# Fitting a nanobody to a VapC family toxin

Burying a greasy side chain is usually favorable, but burying a charge without a partner is costly. How should a binder approach a largely helical site where the two kinds of residue sit side by side? The target here is a VapC family toxin of a type II toxin-antitoxin system from the DPANN group, and the binder is a 120-residue nanobody. Every structure and binding outcome below is computed, not measured.

Target sequence: MPILLDASFILAVDNERDIHHNKTPNAWIKIANGEYGQYFISDYIFDEISGVSLRKIGKEKTLNLCQRIIHDVPIINIDQHMFDEAWKIFTKTKLNLSFTDCTNIVLLKLINSKNIATFDKAFKEIKEINVIC

Starting nanobody: QVQLVESGGGLVQPGGSLRLSCAASGFTISDNYMSWVRQAPGEGFEWVSSITKDGRTLDGDSAKGRFTTSRDDAKNTLYLQMSNLQPEDTGVYYCATNLFRIGSRHTSSWGQGTQVTVSS

Backbone model:
């Protein structure tokens, strides 16, 4: 099954000074070696990565990271149908999930996968999701 | 021009020790995130340990309490001191630069590896 990479995971892998970096090497080497098949992100995840990175490490390093993502990571666009389904989840859930988190849930269902690499603890509360970290 | 050459592998008995070396040329190891990775026959790569540019060491689960990563900046050499070796530690050990970055296949370099065999 493929794996969705959340912004928190990508930022932790790529920055040795990130507070979660020490937790990422074993997970990342397995993902990069194809243990979960194809890894991917959404355009919403890309938006979060670029915004957070720009604030933390500046424009030049952010361009370097984003260019590597564009080159190596498939990006799936969130369309209106996915948006509407994510909105339904967002309005009904009692979990502390962002709207982007809800789009992640929708996207996982659409690609028939349970695998997400993330440090967002709320995903551990969702049955049928396999959190890799 | 960048080269990494691992050495120090061999055959040891269970409980034994080895010190692996990785001689680097064409770049300065203290400017790079350096890692040890291993591969057992028929298996994928397993992260063993890393040392950051500022000298902090990070240990994988298999290395905790048994393996120590260090570097000698004057010799431009990375080391892995392994102790209490067990048969499951058998494999080819590689050193690599900048392995833990998105898109690492474009920015990382790997050595050819050194064989470690643990058996009686």
């Amino acid at each position: 099954m493929p794996i969705l990479l959340d912004a928190s995971f990508i930022l932790a892998v790529d920055n040795e000074r990130d507070i979660h970096h020490n937790k990422t090497p074993n997970a990342w080497i397995k993902i990069a070696n194809g243990e979960y098949g194809q890894y991917f992100i959404s355009d919403y995840i890309f938006d979060e990565i670029s915004g957070v990175s720009l604030r933390k490490i500046g424009k030049e390093k952010t361009l370097n990271l984003c260019q590597r993502i564009i080159h190596d990571v498939p990006i799936i666009n969130i369309d209106q149908h996915m948006f509407d389904e994510a909105w339904k989840i967002f309005t009904k859930t009692k979990l502390n999930l962002s709207f982007t988190d809800c789009t992640n849930i929708v996207l996982l269902k659409l690609i028939n996968s349970k695998n997400i690499a993330t440090f967002d603890k709320a995903f551990k509360e969702i049955k049928e999701i396999n959190v890799i970290c | 021009q960048v080269q990494l050459v691992e050495s120090g592998g061999g055959l040891v008995q269970p409980g034994g020790s080895l010190r692996l070396s990785c001689a680097a040329s064409g770049f300065t190891i203290s400017d790079n995130y350096m890692s040890w990775v291993r591969q057992a026959p028929g298996e994928g790569f397993e992260w063993v340990s890393s040392i950051t540019k500022d000298g902090r060491t990070l240990d994988g689960d298999s290395a905790k309490g048994r393996f120590t990563t260090s570097r000698d900046d004057a010799k431009n050499t990375l080391y892995l001191q392994m102790s209490n070796l067990q048969p499951e530690d058998t494999g080819v050990y590689y050193c690599a630069t900048n392995l833990f970055r998105i898109g690492s296949r474009h920015t990382s370099s790997w050595g050819q590896g050194t064989q470690v065999t643990v058996s009686s």

Numbering is sequential along each chain rather than by an antibody scheme. Every swap is in the binder, whose binding loops are CDR1, CDR2 and CDR3. Each variant is built on and compared with the reference, the best design so far.

## Variant 1

Does G103R+R105L enhance predicted binding to the target?

Prediction: Yes, it enhances binding, and this variant becomes the reference.

In CDR3, Gly103 only grazes the target's Asp72, while Arg103 lies against both His71 and Asp72. Binder position 105 trades an arginine's faint contact with that same pair for a leucine resting on the target's Ala32, a suitably nonpolar partner. Either added contact could explain the gain.

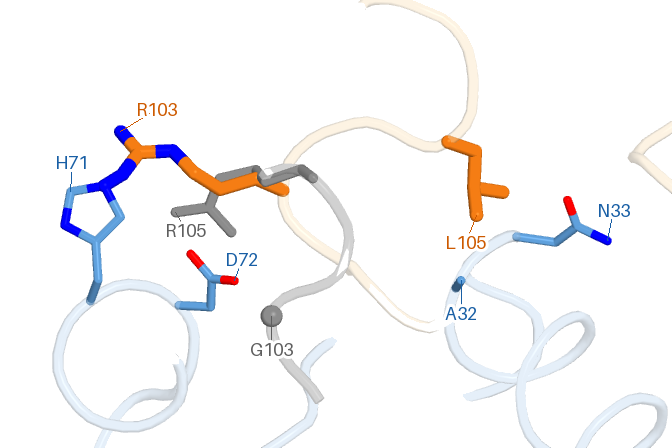
G103R+R105L near the target's Ala32, Asn33, His71 and Asp72, with the old binder laid onto the new pose, old side chains gray, new ones orange and target residues blue. Only one of the repeated predictions is pictured each time, with dashes for its possible hydrogen bonds; only those that persist from model to model count as bonds in the text.

## Variant 2

Assume R101K+H106R is introduced. Is binding predicted to drop?

Prediction: Yes, sharply.

In the reference, CDR3's Arg101 leans on the target's Arg68 despite their like charges, and binder His106 has no steady partner. The variant cannot be placed reliably on the target, so contacts offer no explanation.

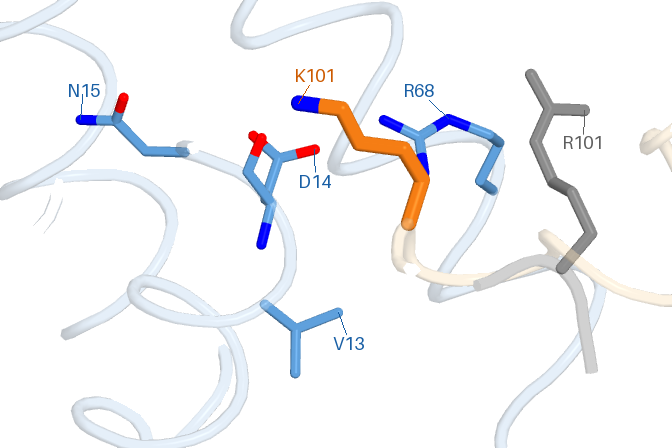
R101K near the target's Asp14 and Arg68, with the variant laid onto the earlier design's pose.

## Variant 3

Is I102F+R103P+H106R predicted to bind more strongly?

Prediction: Yes, it appears stronger, and all three swaps pass into the new reference.

Binder Ile102 touches the target's Trp28, Tyr39 and Asp72. Phe102 reaches into a largely hydrophobic pocket formed by Leu5, Ile10, Val13, Asp14, Trp28, Ile69 and Val73, while its backbone hydrogen-bonds to Asp14 and Arg68. Binder Pro103 gives up arginine's contact with His71 but sits against Trp28, Tyr39, Arg68, Asp72 and Val73. Position 106 still lacks a steady partner. A ring filling the pocket, braced by a rigid proline, is a plausible explanation, though no swap is isolated.

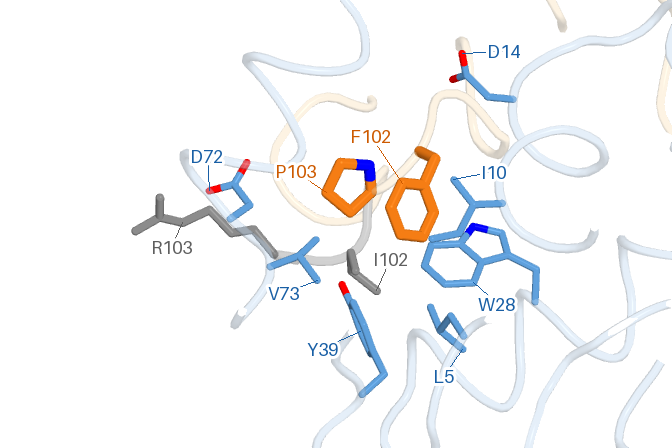
I102F+R103P among the target's Leu5, Ile10, Trp28 and Val73, with the old binder laid onto the new pose.

## Variant 4

Pick the word for the predicted binding of Y33R+F102W: stronger or weaker?

Prediction: Weaker, by a wide margin.

In the reference, CDR1's Tyr33 rests on the target's Glu16 and His21 and hydrogen-bonds to the latter. The variant has no dependable pose. Arginine may be a poor substitute for that flat ring, or tryptophan may be too bulky for the pocket that holds binder Phe102.

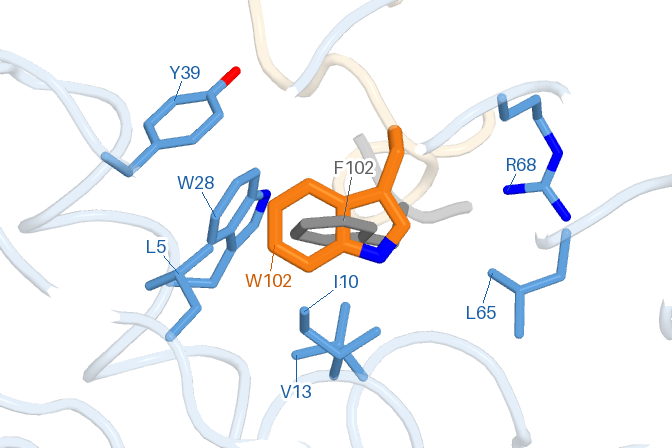
F102W with the target's Leu5, Ile10, Val13 and Trp28.

## Variant 5

Does L58M+S104D+L105S improve binding in the model?

Prediction: No, it reduces binding.

CDR2's Met58 contacts the target's His21 and Asn22 more fully than leucine does. In CDR3, however, Asp104 loses serine's hydrogen bond to the target's Trp28, and Ser105 abandons leucine's contact with Ala32 and merely brushes Asp72. These losses probably outweigh the extra packing.

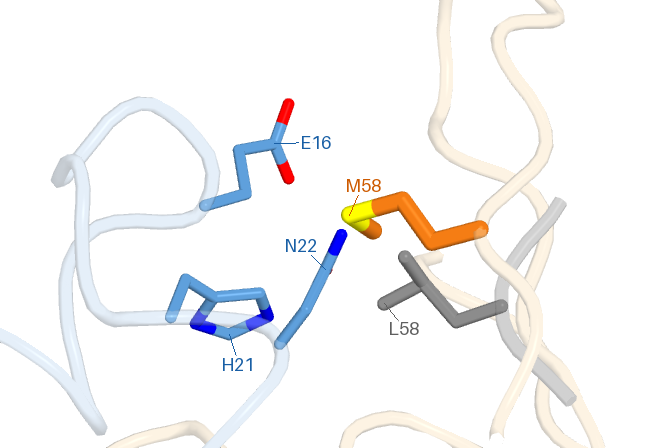
L58M beside the target's Glu16, His21 and Asn22.

## Variant 6

Suppose Y33L+F100Y+L105F is introduced. Is binding expected to fall?

Prediction: Yes, steeply.

In the reference, CDR3's Phe100 covers the target's Val13, His21, Pro25, Trp28 and Ile29. Tyrosine brings a hydroxyl to this mostly nonpolar patch, binder Leu33 cannot make Tyr33's side-chain hydrogen bond, and Phe105 adds bulk where leucine meets the target's Ala32. No trustworthy pose emerges to tell these possible causes apart.

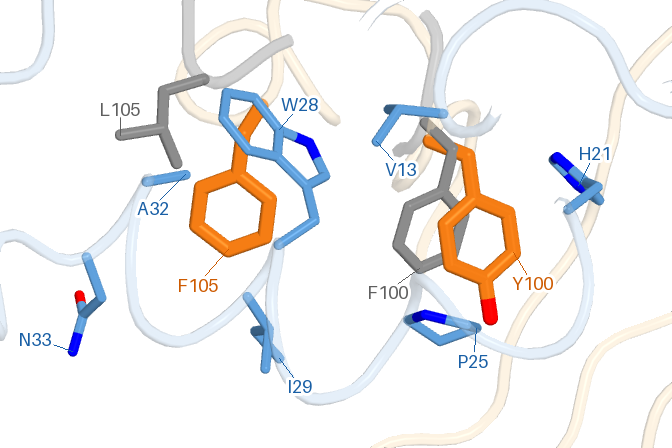
F100Y+L105F near the target's Val13, Pro25, Trp28, Ile29 and Ala32.

## Variant 7

Is P103N+S104Y+L105G predicted to bind more tightly?

Prediction: No, it appears to bind more weakly.

All three new CDR3 residues form backbone hydrogen bonds with the target's Asp72, and Tyr104 lies against its Arg68 and His71. Gone are Pro103's broad packing, Ser104's bond to the target's Trp28 and Leu105's contact with Ala32. The new polar bonds, which compete with water, apparently do not repay those losses.

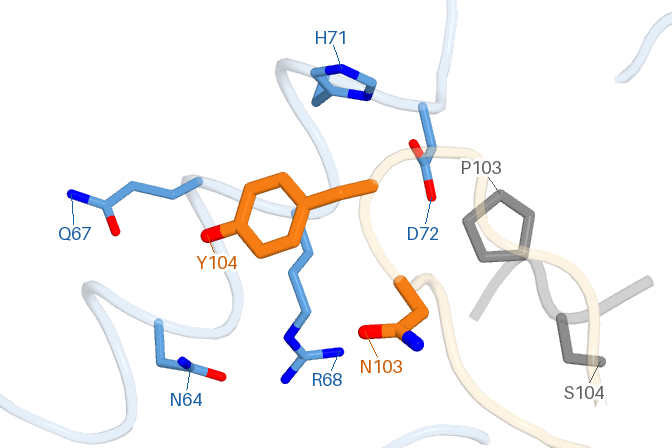
P103N+S104Y near the target's Arg68, His71 and Asp72, with the old binder laid onto the new pose.

## Variant 8

Which describes the modelled binding of F100K+F102M: stronger or weaker?

Prediction: Much weaker.

Binder Lys100 leaves phenylalanine's nonpolar patch, contacting the target's Glu16 and His21 and bonding to the backbone of Asp14. Binder Met102 stays in the pocket but misses Leu5, Ile69 and Val73, and loses the backbone bond to Asp14. Flexible chains seem to cover these surfaces less well than rings.

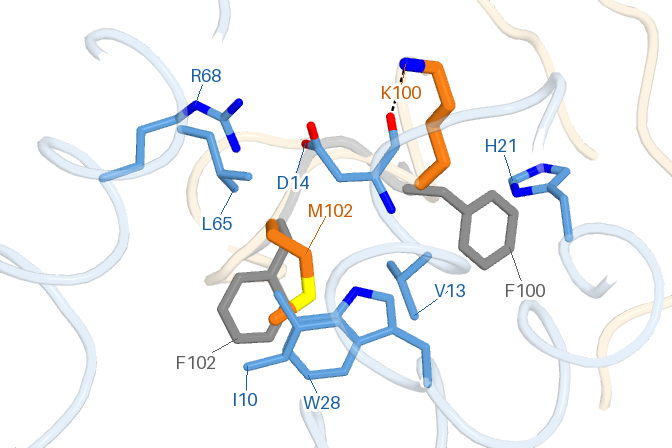
F100K+F102M with the target's Ile10, Val13, Asp14, His21 and Trp28.

## Variant 9

Does K53S+R101K enhance predicted binding?

Prediction: Yes, it enhances binding, and both swaps enter the reference.

CDR2's Lys53 hardly reaches the target's Glu16, despite their opposite charges. The shorter Ser53 hydrogen-bonds to it through both backbone and side chain. Binder Lys101 loses arginine's bond to the target's Asn64 and remains against the like-charged Arg68. The contacts point to serine as the likelier contributor, but the swaps are not separated. R101K and H106R, which fare badly in variant 2, now coexist, so their effect evidently depends on the surrounding residues.

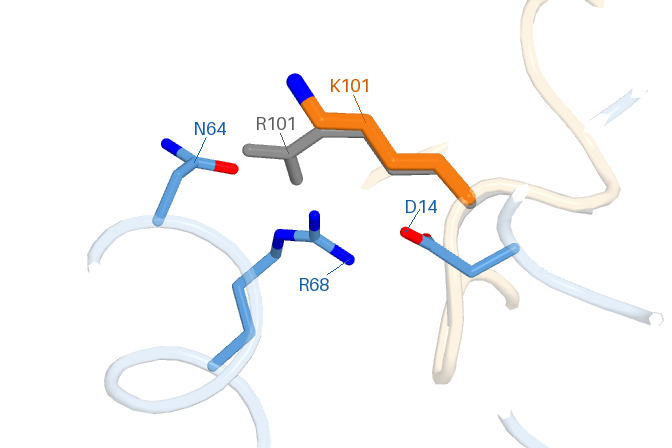
R101K beside the target's Asp14, Asn64 and Arg68.

## Variant 10

Assume S53N+F102K is introduced. Is binding predicted to drop?

Prediction: Yes, heavily.

The model finds no convincing placement. Lysine at binder position 102 would put a charge into a mostly hydrophobic pocket, a likely penalty even with the target's Asp14 nearby. The larger Asn53 may also disturb serine's bonds to the target's Glu16.

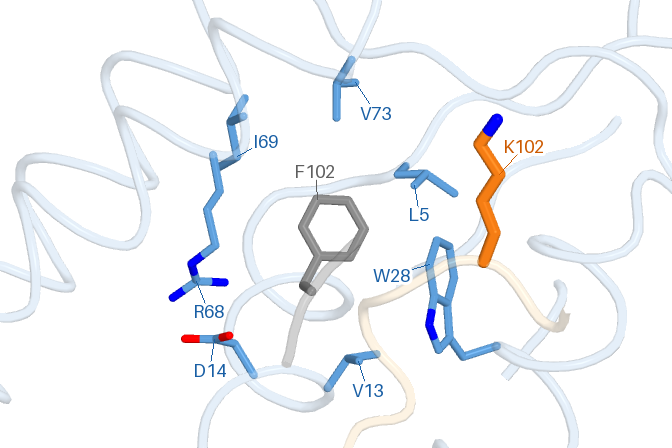
F102K among the target's Leu5, Val13, Asp14, Trp28 and Ile69, with the variant laid onto the earlier design's pose.

## Variant 11

Is P103G+R106Y predicted to bind more strongly?

Prediction: No, it appears weaker.

In the current reference, binder Arg106 forms a salt bridge with the target's Asp72, whereas Tyr106 finds no steady partner. Binder Gly103 loses proline's contacts with the target's Trp28 and Val73 and only skims Arg68 and Asp72. Lost packing, a looser loop and the missing charge pair could all contribute.

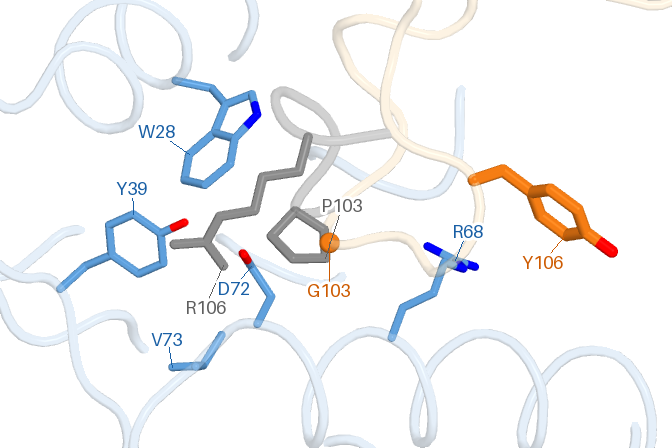
P103G+R106Y near the target's Trp28, Arg68, Asp72 and Val73.

## Variant 12

Choose the word for the predicted binding of F102Y+P103N: stronger or weaker?

Prediction: Far weaker.

Binder Tyr102 keeps the target's Trp28, Ile69 and Val73 and adds Tyr39, but no longer reaches Leu5, Ile10 or Val13. Of proline's partners, Asn103 retains only the target's Arg68. The pocket may resist a hydroxyl, or the ring may need proline beside it to seat properly.

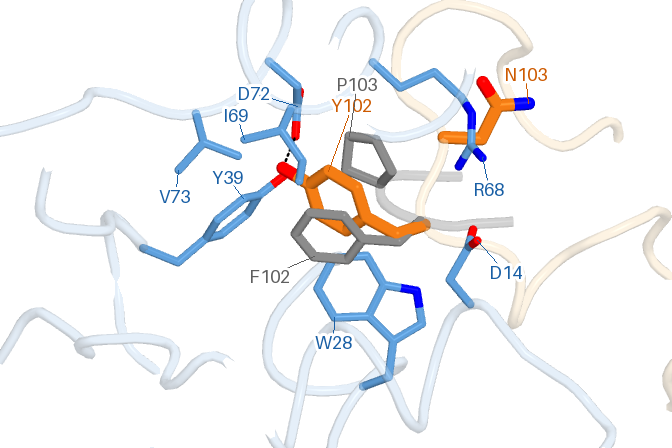
F102Y+P103N with the target's Asp14, Trp28, Tyr39, Arg68 and Ile69.

## Variant 13

Does F102Y+P103I strengthen binding in the model?

Prediction: No, it greatly reduces binding.

Binder Ile103 takes up a nonpolar role against the target's Leu5, Trp28 and Val73. Tyr102, however, loses phenylalanine's pocket packing, lying against the target's Arg68 with a backbone bond to Trp28. Tyrosine now fares badly with both a polar and a greasy neighbor, although both variants also lack Pro103.

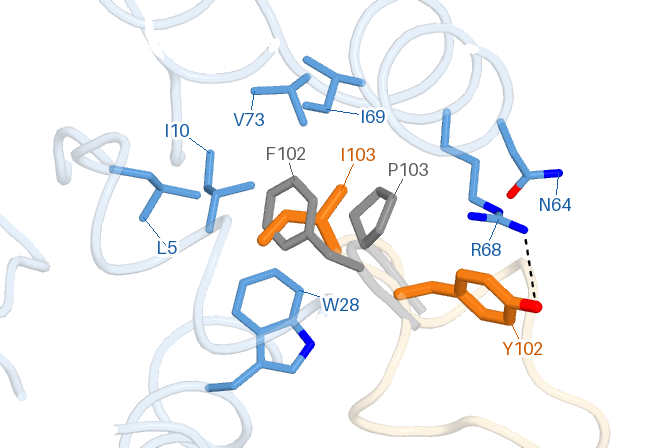
F102Y+P103I with the target's Leu5, Trp28, Arg68 and Val73.

## Variant 14

Suppose R56E+L58I+S104K is introduced. Is binding expected to fall?

Prediction: Yes, by a large amount.

CDR2's Glu56 gains a salt bridge to the target's Arg17 but gives up arginine's bond to the backbone of Glu16, and binder Ser53 loses its hold on Glu16 too. Ile58 touches the target's Asn22 as leucine does, while Lys104 forfeits serine's bond to Trp28. The added charge pair seems insufficient to replace these hydrogen bonds.

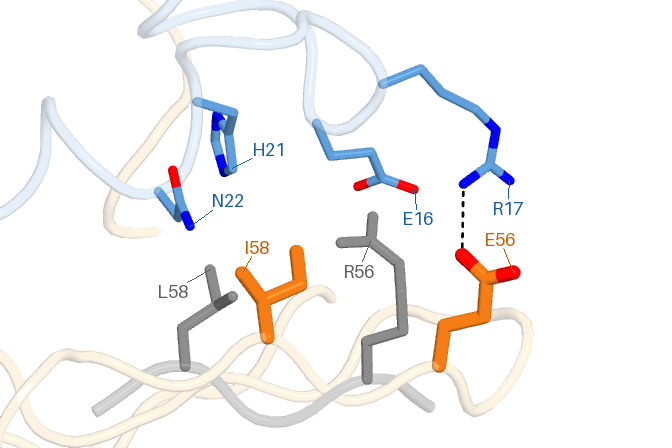
R56E+L58I near the target's Glu16, Arg17, His21 and Asn22.

## Variant 15

Is Y33H+D54E predicted to bind more strongly?

Prediction: No, it appears to bind more weakly.

Binder His33 preserves the hydrogen bond to the target's His21 but loses tyrosine's packing against Glu16 and His21. CDR2's Glu54, like aspartate, pairs with the target's Arg17 while sitting near the like-charged Glu16. The smaller ring is the more visible suspect, though the longer acid may also matter.

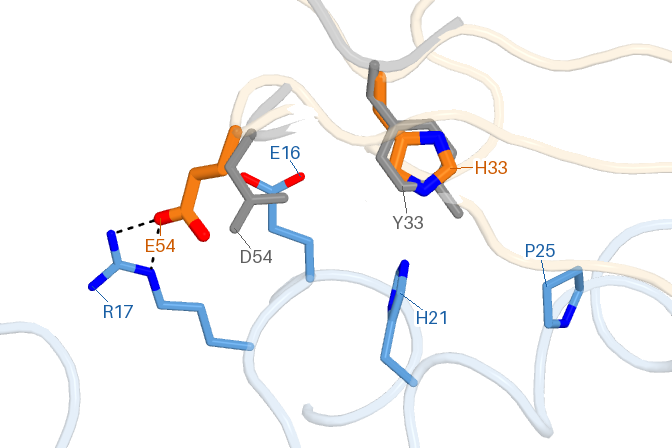
Y33H+D54E beside the target's Glu16, Arg17 and His21.

## Variant 16

Pick the word for the modelled binding of D54S+K101R+P103G: stronger or weaker?

Prediction: Substantially weaker.

Binder Ser54 escapes repulsion from the target's Glu16 but surrenders the salt bridge to Arg17, and Ser53's bonds to Glu16 vanish as well. Arg101 recovers its bond to the target's Asn64, while Gly103 keeps only traces of proline's packing. Loosening CDR2 and CDR3 together probably accounts for the decline.

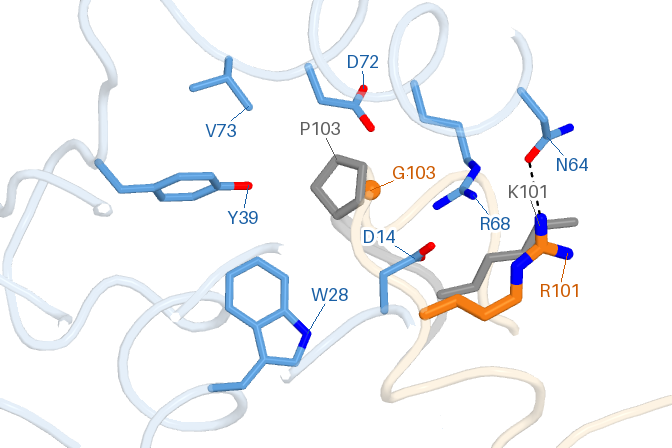
K101R+P103G near the target's Trp28, Asn64, Arg68 and Asp72.

## Variant 17

Does R56Q+P103Y enhance predicted binding?

Prediction: No, it reduces binding severely.

Binder Gln56 loses arginine's bond to the target's Glu16 backbone and finds no replacement. Despite its size, Tyr103 contacts only the target's Arg68, giving up Trp28, Asp72 and Val73. This suggests that shape matters more than bulk at 103, though either swap could drive the loss.

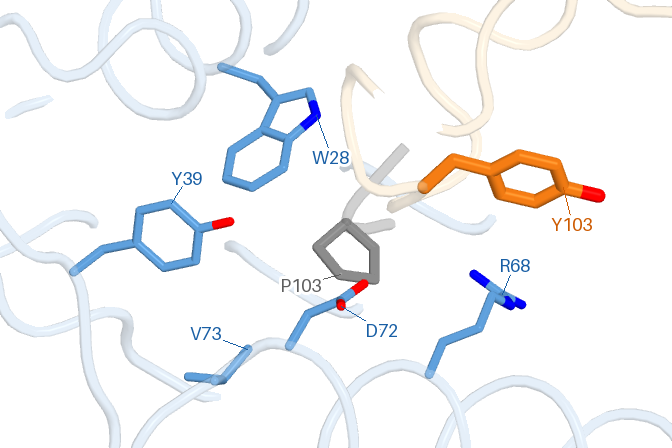
P103Y with the target's Trp28, Arg68, Asp72 and Val73.

## What this target wants from a binder

The best design is variant 9, which has a confidently modelled interface and is predicted to bind far better than the start. It carries K53S, R101K, I102F, G103P, R105L and H106R.

Final nanobody: QVQLVESGGGLVQPGGSLRLSCAASGFTISDNYMSWVRQAPGEGFEWVSSITSDGRTLDGDSAKGRFTTSRDDAKNTLYLQMSNLQPEDTGVYYCATNLFKFPSLRTSSWGQGTQVTVSS

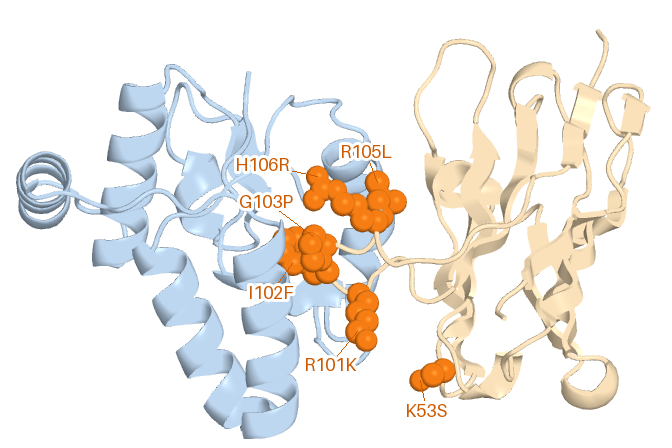
The whole final complex, with the target pale blue, the binder pale orange and the side chains that differ from the start as orange spheres.

Because swaps always come in groups, preferences at single positions are inferences. The predictions favor a hydrophobic core in CDR3: Phe102 in the pocket lined by the target's Leu5, Ile10, Val13, Trp28, Ile69 and Val73, a compact Pro103 beside it, and Phe100 over the target's Pro25, Trp28 and Ile29. Further along, they favor a small hydrogen-bonding Ser104 at the target's Trp28, a nonpolar Leu105 at Ala32 and a positive Arg106 at Asp72.

The polar edge suits binder Tyr33's ring and hydrogen bond at the target's His21, Ser53 and Arg56 bonding to Glu16, and an acidic Asp54 facing Arg17. In the framework, binder Phe45 rests on the target's Asn33, and Trp47 on Pro25 and Asn26, though neither is varied here.

The predictions argue against a charge or hydroxyl at binder positions 100 and 102, against a bulkier or more flexible residue at 102, and against replacing Pro103 or Tyr33. They also disfavor giving up established packing and hydrogen bonds to gain a new polar contact.